Q: The target is a MarR-family DNA-binding transcriptional regulator from Vibrio: MKSSSIERHIAHLSQCLRETITTQMAKQHISLSFFQGLILLHIGEFERCTAHDLVVQTKKDKAQITRLVNELIELKMVVREKSQQDKRQSLLSLTDEGIVLFAQIKQLRAEIKQQMTQGLSDGQQQQLQQWLGVMERNLSH

The starting binder is a nanobody, numbered sequentially along its chain: QVQLVESGGGLVQVGGSLRLSCVVSGSNFSIYFVGWYRQAPGKRREMVADITMKGIADYAGSVKGRFTISRDNAKKTSYLQMNNVKPEDTGVYYCRLFGRNGYWGQGTQVTVSS

How does it sit?

A: All structures and outcomes here are model predictions, unverified by experiment. The binder's CDR1 and CDR2 lie along a target helix, with binder Asp50, Lys54 and Asp58 forming salt bridges to target Lys106, Glu111 and Lys113. CDR3 reaches the beginning of that helix and target Gly44, while the framework meets the target around Glu47. This design is the first parent, and only a variant that beats the parent succeeds it.

Q: Binder Gly99 grazes target Ile99, while binder Arg100 rests on it and pairs with target Asp96. Where does G99K+R100I stand relative to the parent?

A: About level in predicted binding, so the parent stays. Lys99 still only grazes the target, and Ile100 lies against Asp96 without a salt bridge. Binder Lys64 gains contact with target Gln129, which may offset that loss.

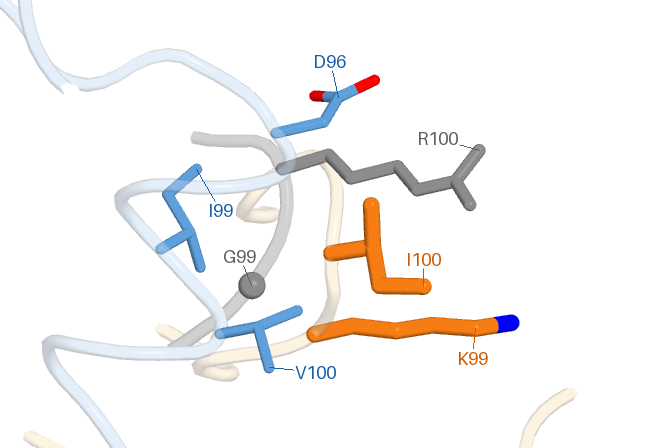
G99K+R100I near target Asp96, Ile99 and Val100, with old side chains gray, new ones orange and target residues blue. Here and below, any dashes link polar atoms that lie close in one sampled model; the text counts only contacts that most of the models share.

Q: In CDR2, Met53 and Ala57 only brush target Gln107 and Lys113. How does M53P+A57P rank?

A: Above the parent in the prediction, and it becomes the new parent. Pro53 settles against target Ala103, binder Ile31 gains target Val100, and Pro57 has no lasting contact. Proline restricts the backbone and may hold CDR2 in a useful shape, though neither replacement can be credited alone.

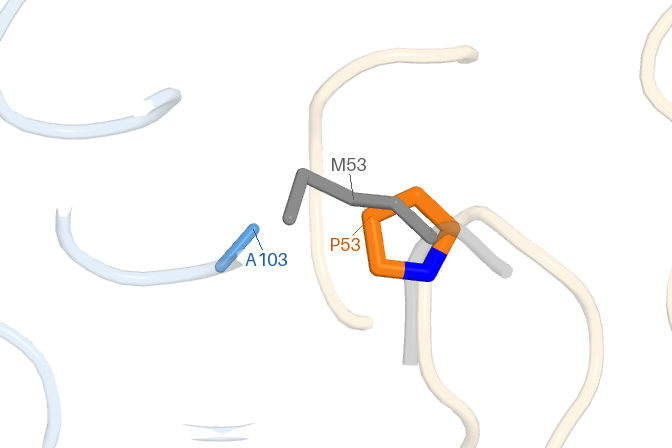
M53P beside target Ala103, with the old binder overlaid on the new pose.

Q: In this parent's CDR3, Phe98 rests on target Glu45 and Phe102, and Gly99 makes backbone hydrogen bonds with target Gly44 and Leu94. Is F98I+G99I harmful or helpful?

A: Very harmful in the model, which finds no reliable placement for the binder. Branched side chains may both lose the aromatic fit and crowd the close backbone approach.

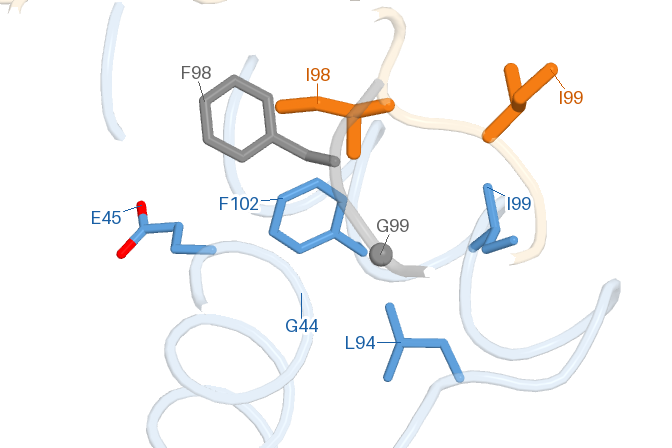
F98I+G99I with target Gly44, Glu45, Leu94, Ile99 and Phe102.

Q: Binder Arg96 bonds to the backbone of target Glu45 and pairs with Glu47. After R96G+G99N, which also alters that bonded glycine, how well does it bind?

A: Probably far less well, with no convincing pose predicted. Glycine cannot supply arginine's charge, and asparagine may not fit at 99.

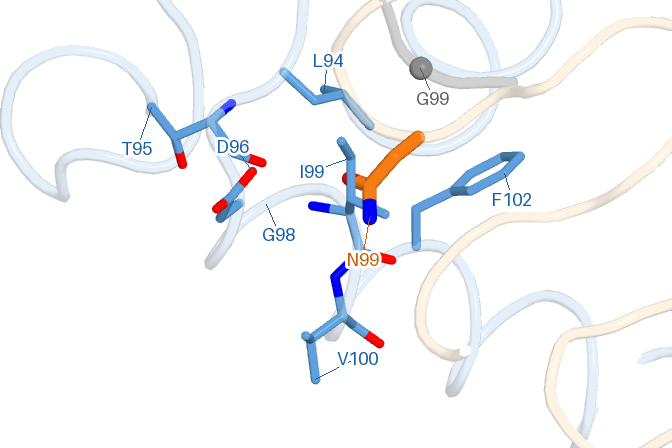
G99N overlaid on the parent's pose near target Leu94, Asp96 and Ile99.

Q: CDR1's Ile31 contacts target Asp96, Ile99 and Val100. Binder Arg100 engages Asp96, Ile99 and the Leu94 backbone. Where does I31L+R100T stand?

A: Behind the parent in predicted binding. Leu31 only skims target Val100 and Ala103, Thr100 loses arginine's bonds, and binder Gly99 lets go of Leu94. Since an earlier variant tolerates losing Arg100, either the leucine is costly or arginine matters more now that it also holds Leu94.

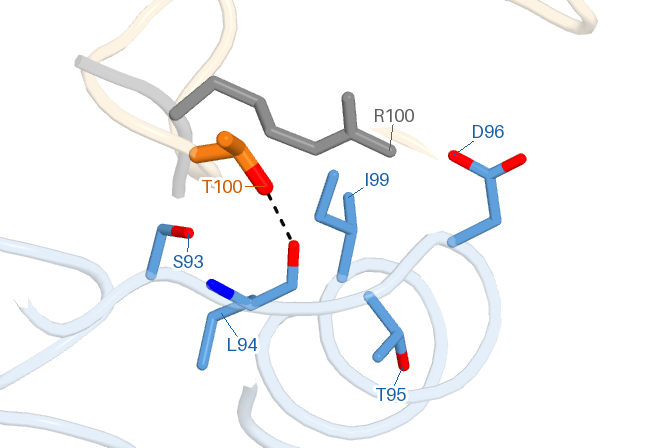
R100T beside target Leu94, Asp96 and Ile99.

Q: CDR1's Phe33 lies against target Phe102, Ala103 and Lys106, and CDR2's Ile56 against Gln107. How does F33A+I56L rank?

A: Far above the parent in the prediction, so it is carried forward. Ala33 keeps only Lys106, but binder Asp50 and Thr52 now pack against that lysine too. Leu56 spans target Gln107, Ala110 and Glu111. Removing the ring plausibly lets CDR2 settle onto the helix, though leucine's shape could matter as much.

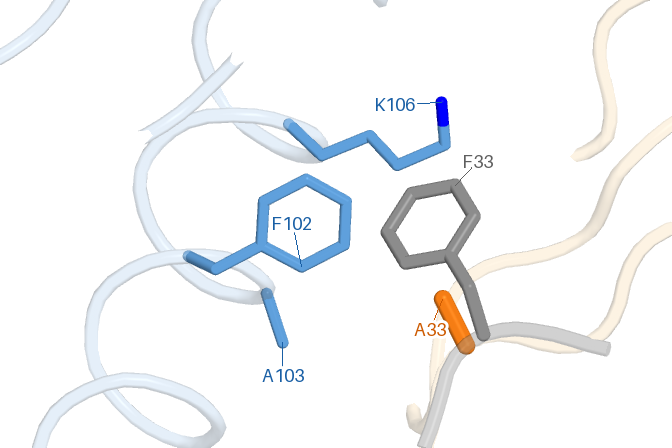
F33A facing target Phe102, Ala103 and Lys106.

Q: Binder Asp50 and Asp58 pair with target Lys106 and Lys113. Is D50N+D58W harmful or helpful?

A: Severely harmful by prediction, leaving no trustworthy pose. Both negative charges facing those lysines vanish, the likeliest cause, although tryptophan's bulk may contribute.

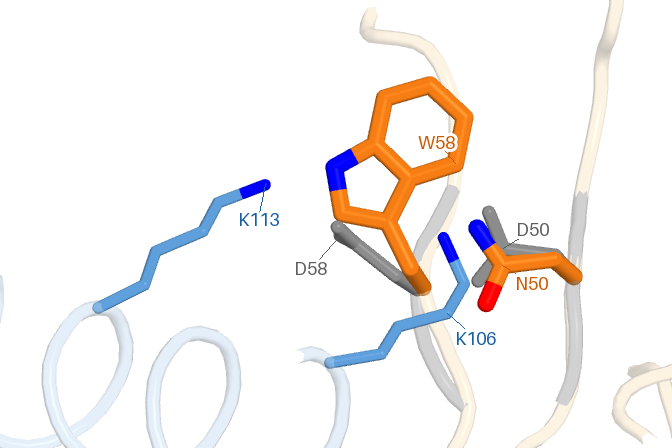
D50N+D58W overlaid on the parent's pose beside target Lys106 and Lys113.

Q: Binder Leu56 covers target Gln107, Ala110 and Glu111, and binder Gly99 bonds to Gly44 and Leu94. After L56S+G99S, how well does it bind?

A: Much less well, the model suggests. The pose shifts: Ser56 offers just a hydrogen bond to Gln107, Ser99 loses the backbone bonds, and binder Lys64 parts from target Asp122. Serine may be too small for one site and too large for the other.

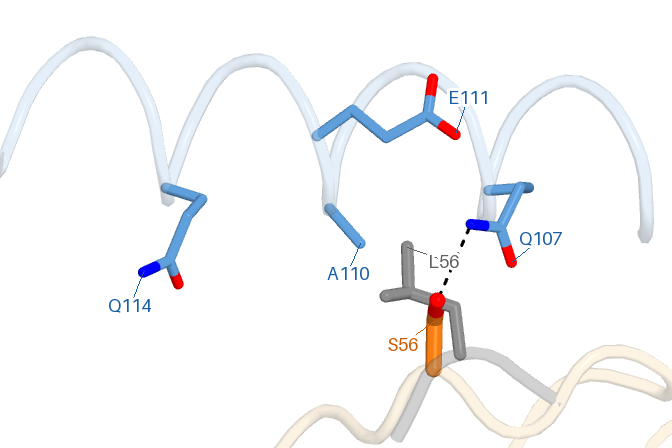
L56S near target Gln107, Ala110, Glu111 and Gln114.

Q: Binder Thr52 nestles against target Lys106 and hydrogen-bonds to Gln107, while Asp58 pairs with target Lys113. Where does T52Y+D58W stand?

A: Far behind the parent, with no dependable pose computed. Two large rings probably crowd the helix, and a salt bridge is forfeited. D58W appears in both variants that remove that bridge, so tyrosine's share is unclear.

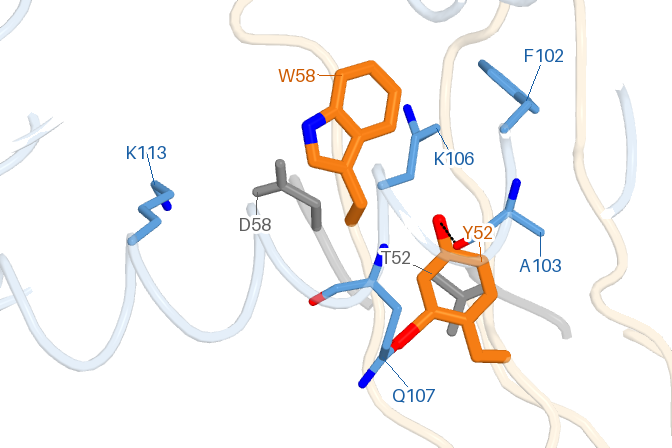
T52Y+D58W with target Lys106, Gln107, Lys113 and nearby residues.

Q: Binder Tyr59 brushes target Lys113, and binder Gly99 holds its two backbone partners. How does Y59W+G99I rank?

A: Far below the parent in predicted binding. Trp59 makes no stable contact, Ile99 loses the backbone bonds, and binder Pro53 slips off target Ala103. Since Tyr59 contributes little contact, the glycine replacement is the stronger suspect.

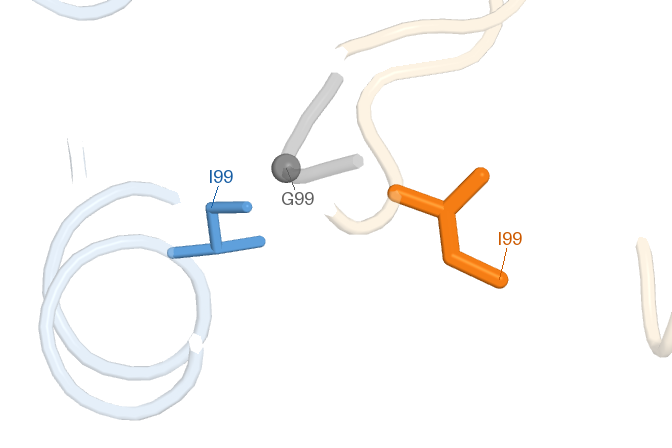
G99I beside target Ile99, with the old binder overlaid on the new pose.

Q: Leu56 lies on the target helix, and CDR3's Asn101 hydrogen-bonds to target Glu81 and the Arg48 backbone. Is L56R+N101S harmful or helpful?

A: Strongly harmful in the model. The binder adopts a different pose, with Arg56 pairing with target Glu74 and Ser101 just reaching Asp96. The new salt bridge apparently cannot make up for the lost helix packing and asparagine bonds.

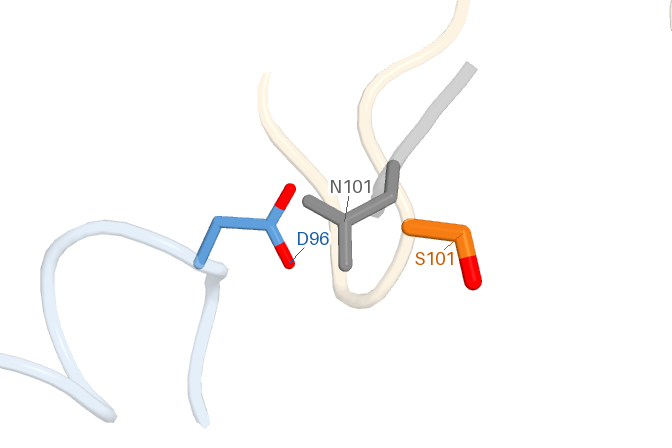
N101S near target Asp96, with the old binder overlaid on the new pose.

Q: Binder Ile31 rests on target Ile99 and Val100, and Asn101 links target Arg48 and Glu81. After I31F+N101K, how well does it bind?

A: Far less well, by prediction. Phe31 merely grazes target Ala103, and Lys101 skims Glu47, Glu81 and Leu91 without a salt bridge. Shape seems to count for more here than added hydrophobic bulk or complementary charge.

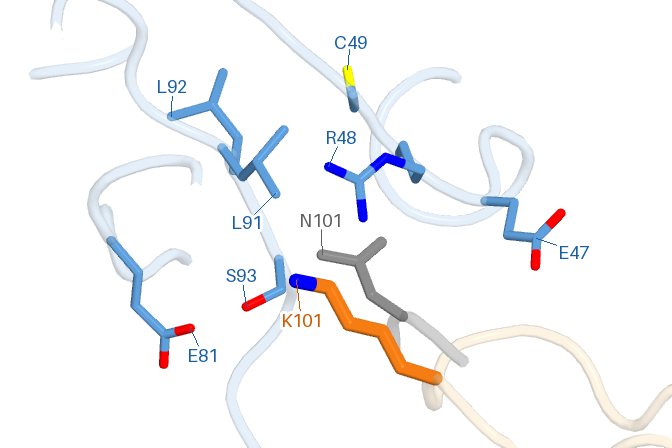
N101K among target Glu47, Arg48, Glu81 and Leu91.

Q: Binder Pro53 sits on target Ala103, and binder Gly99 lies against the target backbone. Where does P53R+G99V stand?

A: Far behind the parent, and no credible pose is predicted. Arginine gives up proline's compact rigidity, but valine crowding position 99 could be explanation enough.

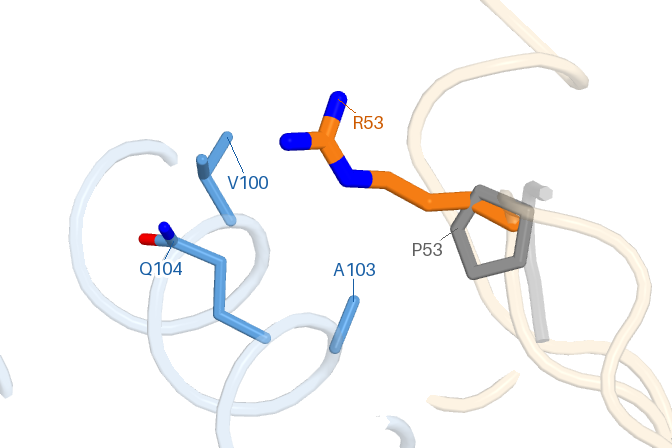
P53R overlaid on the parent's pose near target Val100, Ala103 and Gln104.

Q: Binder Arg96 engages target Glu45 and Glu47, and Phe98 contacts Gly44, Glu45 and Phe102. How does R96I+F98W rank?

A: Far below the parent, as the model cannot place it reliably. Isoleucine cannot pair with glutamate, and tryptophan may overfill the phenylalanine's site.

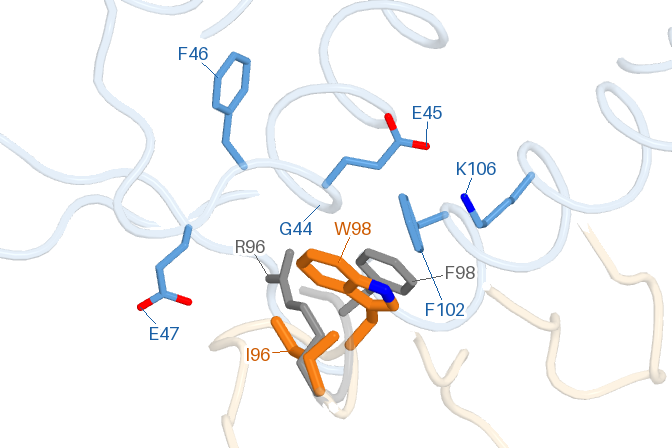
R96I+F98W overlaid on the parent's pose near target Gly44, Glu45, Glu47 and Phe102.

Q: Binder Pro57 lightly touches target Gln114, and Phe98 has those same three partners. Is P57T+F98I harmful or helpful?

A: Very harmful to the predicted complex. Thr57 has no persistent contact, and Ile98 keeps only target Phe102. The ring's reach to Gly44 and Glu45 probably matters, though losing proline may also loosen CDR2.

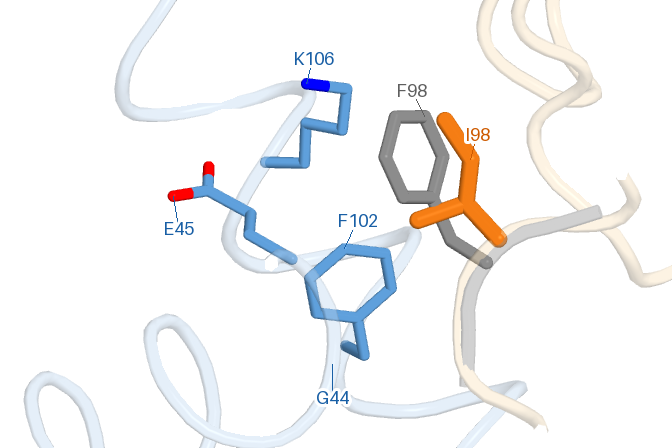
F98I with target Gly44, Glu45, Phe102 and Lys106.

Q: Binder Thr52 contacts target Lys106 and Gln107, and binder Arg100 engages Leu94, Asp96 and Ile99. After T52S+R100N, how well does it bind?

A: Much less well in the prediction. Ser52 keeps the Gln107 hydrogen bond but loses Lys106, while Asn100 holds nothing steadily. Losing arginine's contacts may be the larger cost, though threonine's methyl group could also matter.

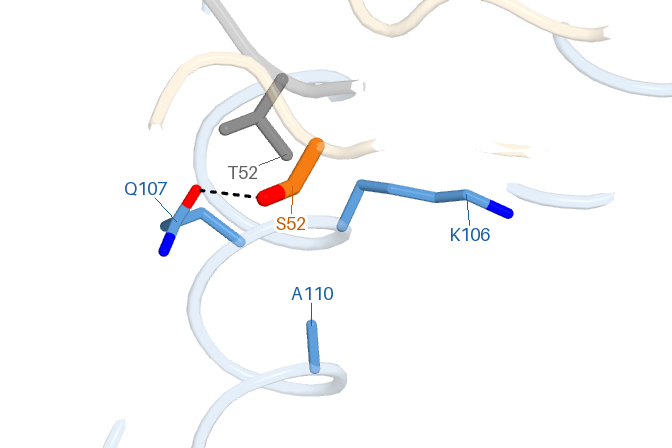
T52S beside target Lys106, Gln107 and Ala110.

Q: Which design is best overall?

A: The one carrying F33A+M53P+I56L+A57P, predicted to bind far better than the start, with a confidently modelled interface: QVQLVESGGGLVQVGGSLRLSCVVSGSNFSIYAVGWYRQAPGKRREMVADITPKGLPDYAGSVKGRFTISRDNAKKTSYLQMNNVKPEDTGVYYCRLFGRNGYWGQGTQVTVSS

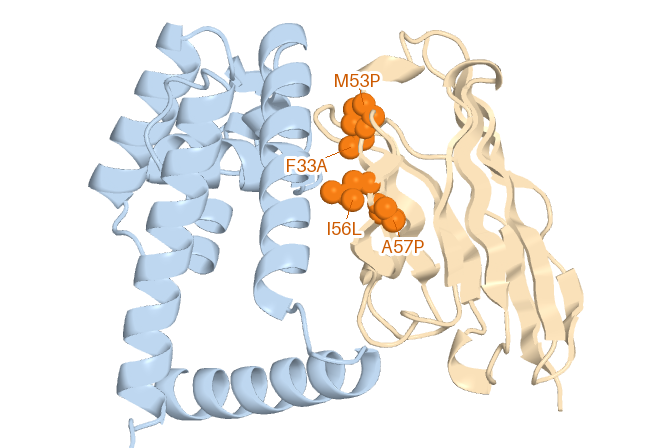
The final complex, with the target pale blue, the binder pale orange and side chains that differ from the start as orange spheres.

Q: What does this target want from a binder?

A: Along the target helix, the predictions favor close packing by modest side chains: binder Ile31 on Ile99 and Val100, Ala33 and Thr52 at Lys106, Pro53 on Ala103, and Leu56 across Gln107, Ala110 and Glu111, with Pro57 perhaps stiffening the loop. They also favor acidic residues at binder 50 and 58, facing target Lys106 and Lys113.

In CDR3, they favor Arg96 and Arg100 opposite target Glu47 and Asp96, Phe98 against target Gly44, Glu45 and Phe102, and Asn101 bonding to target Arg48 and Glu81. Binder 99 appears to need glycine once its backbone bonds to the target, although lysine is tolerated in the starting design, which lacks those bonds.

The predictions argue against removing those charges, adding large rings at 31, 52 or 58, and putting serine or arginine at 56. Because the replacements all come in pairs, each single-position preference remains an inference.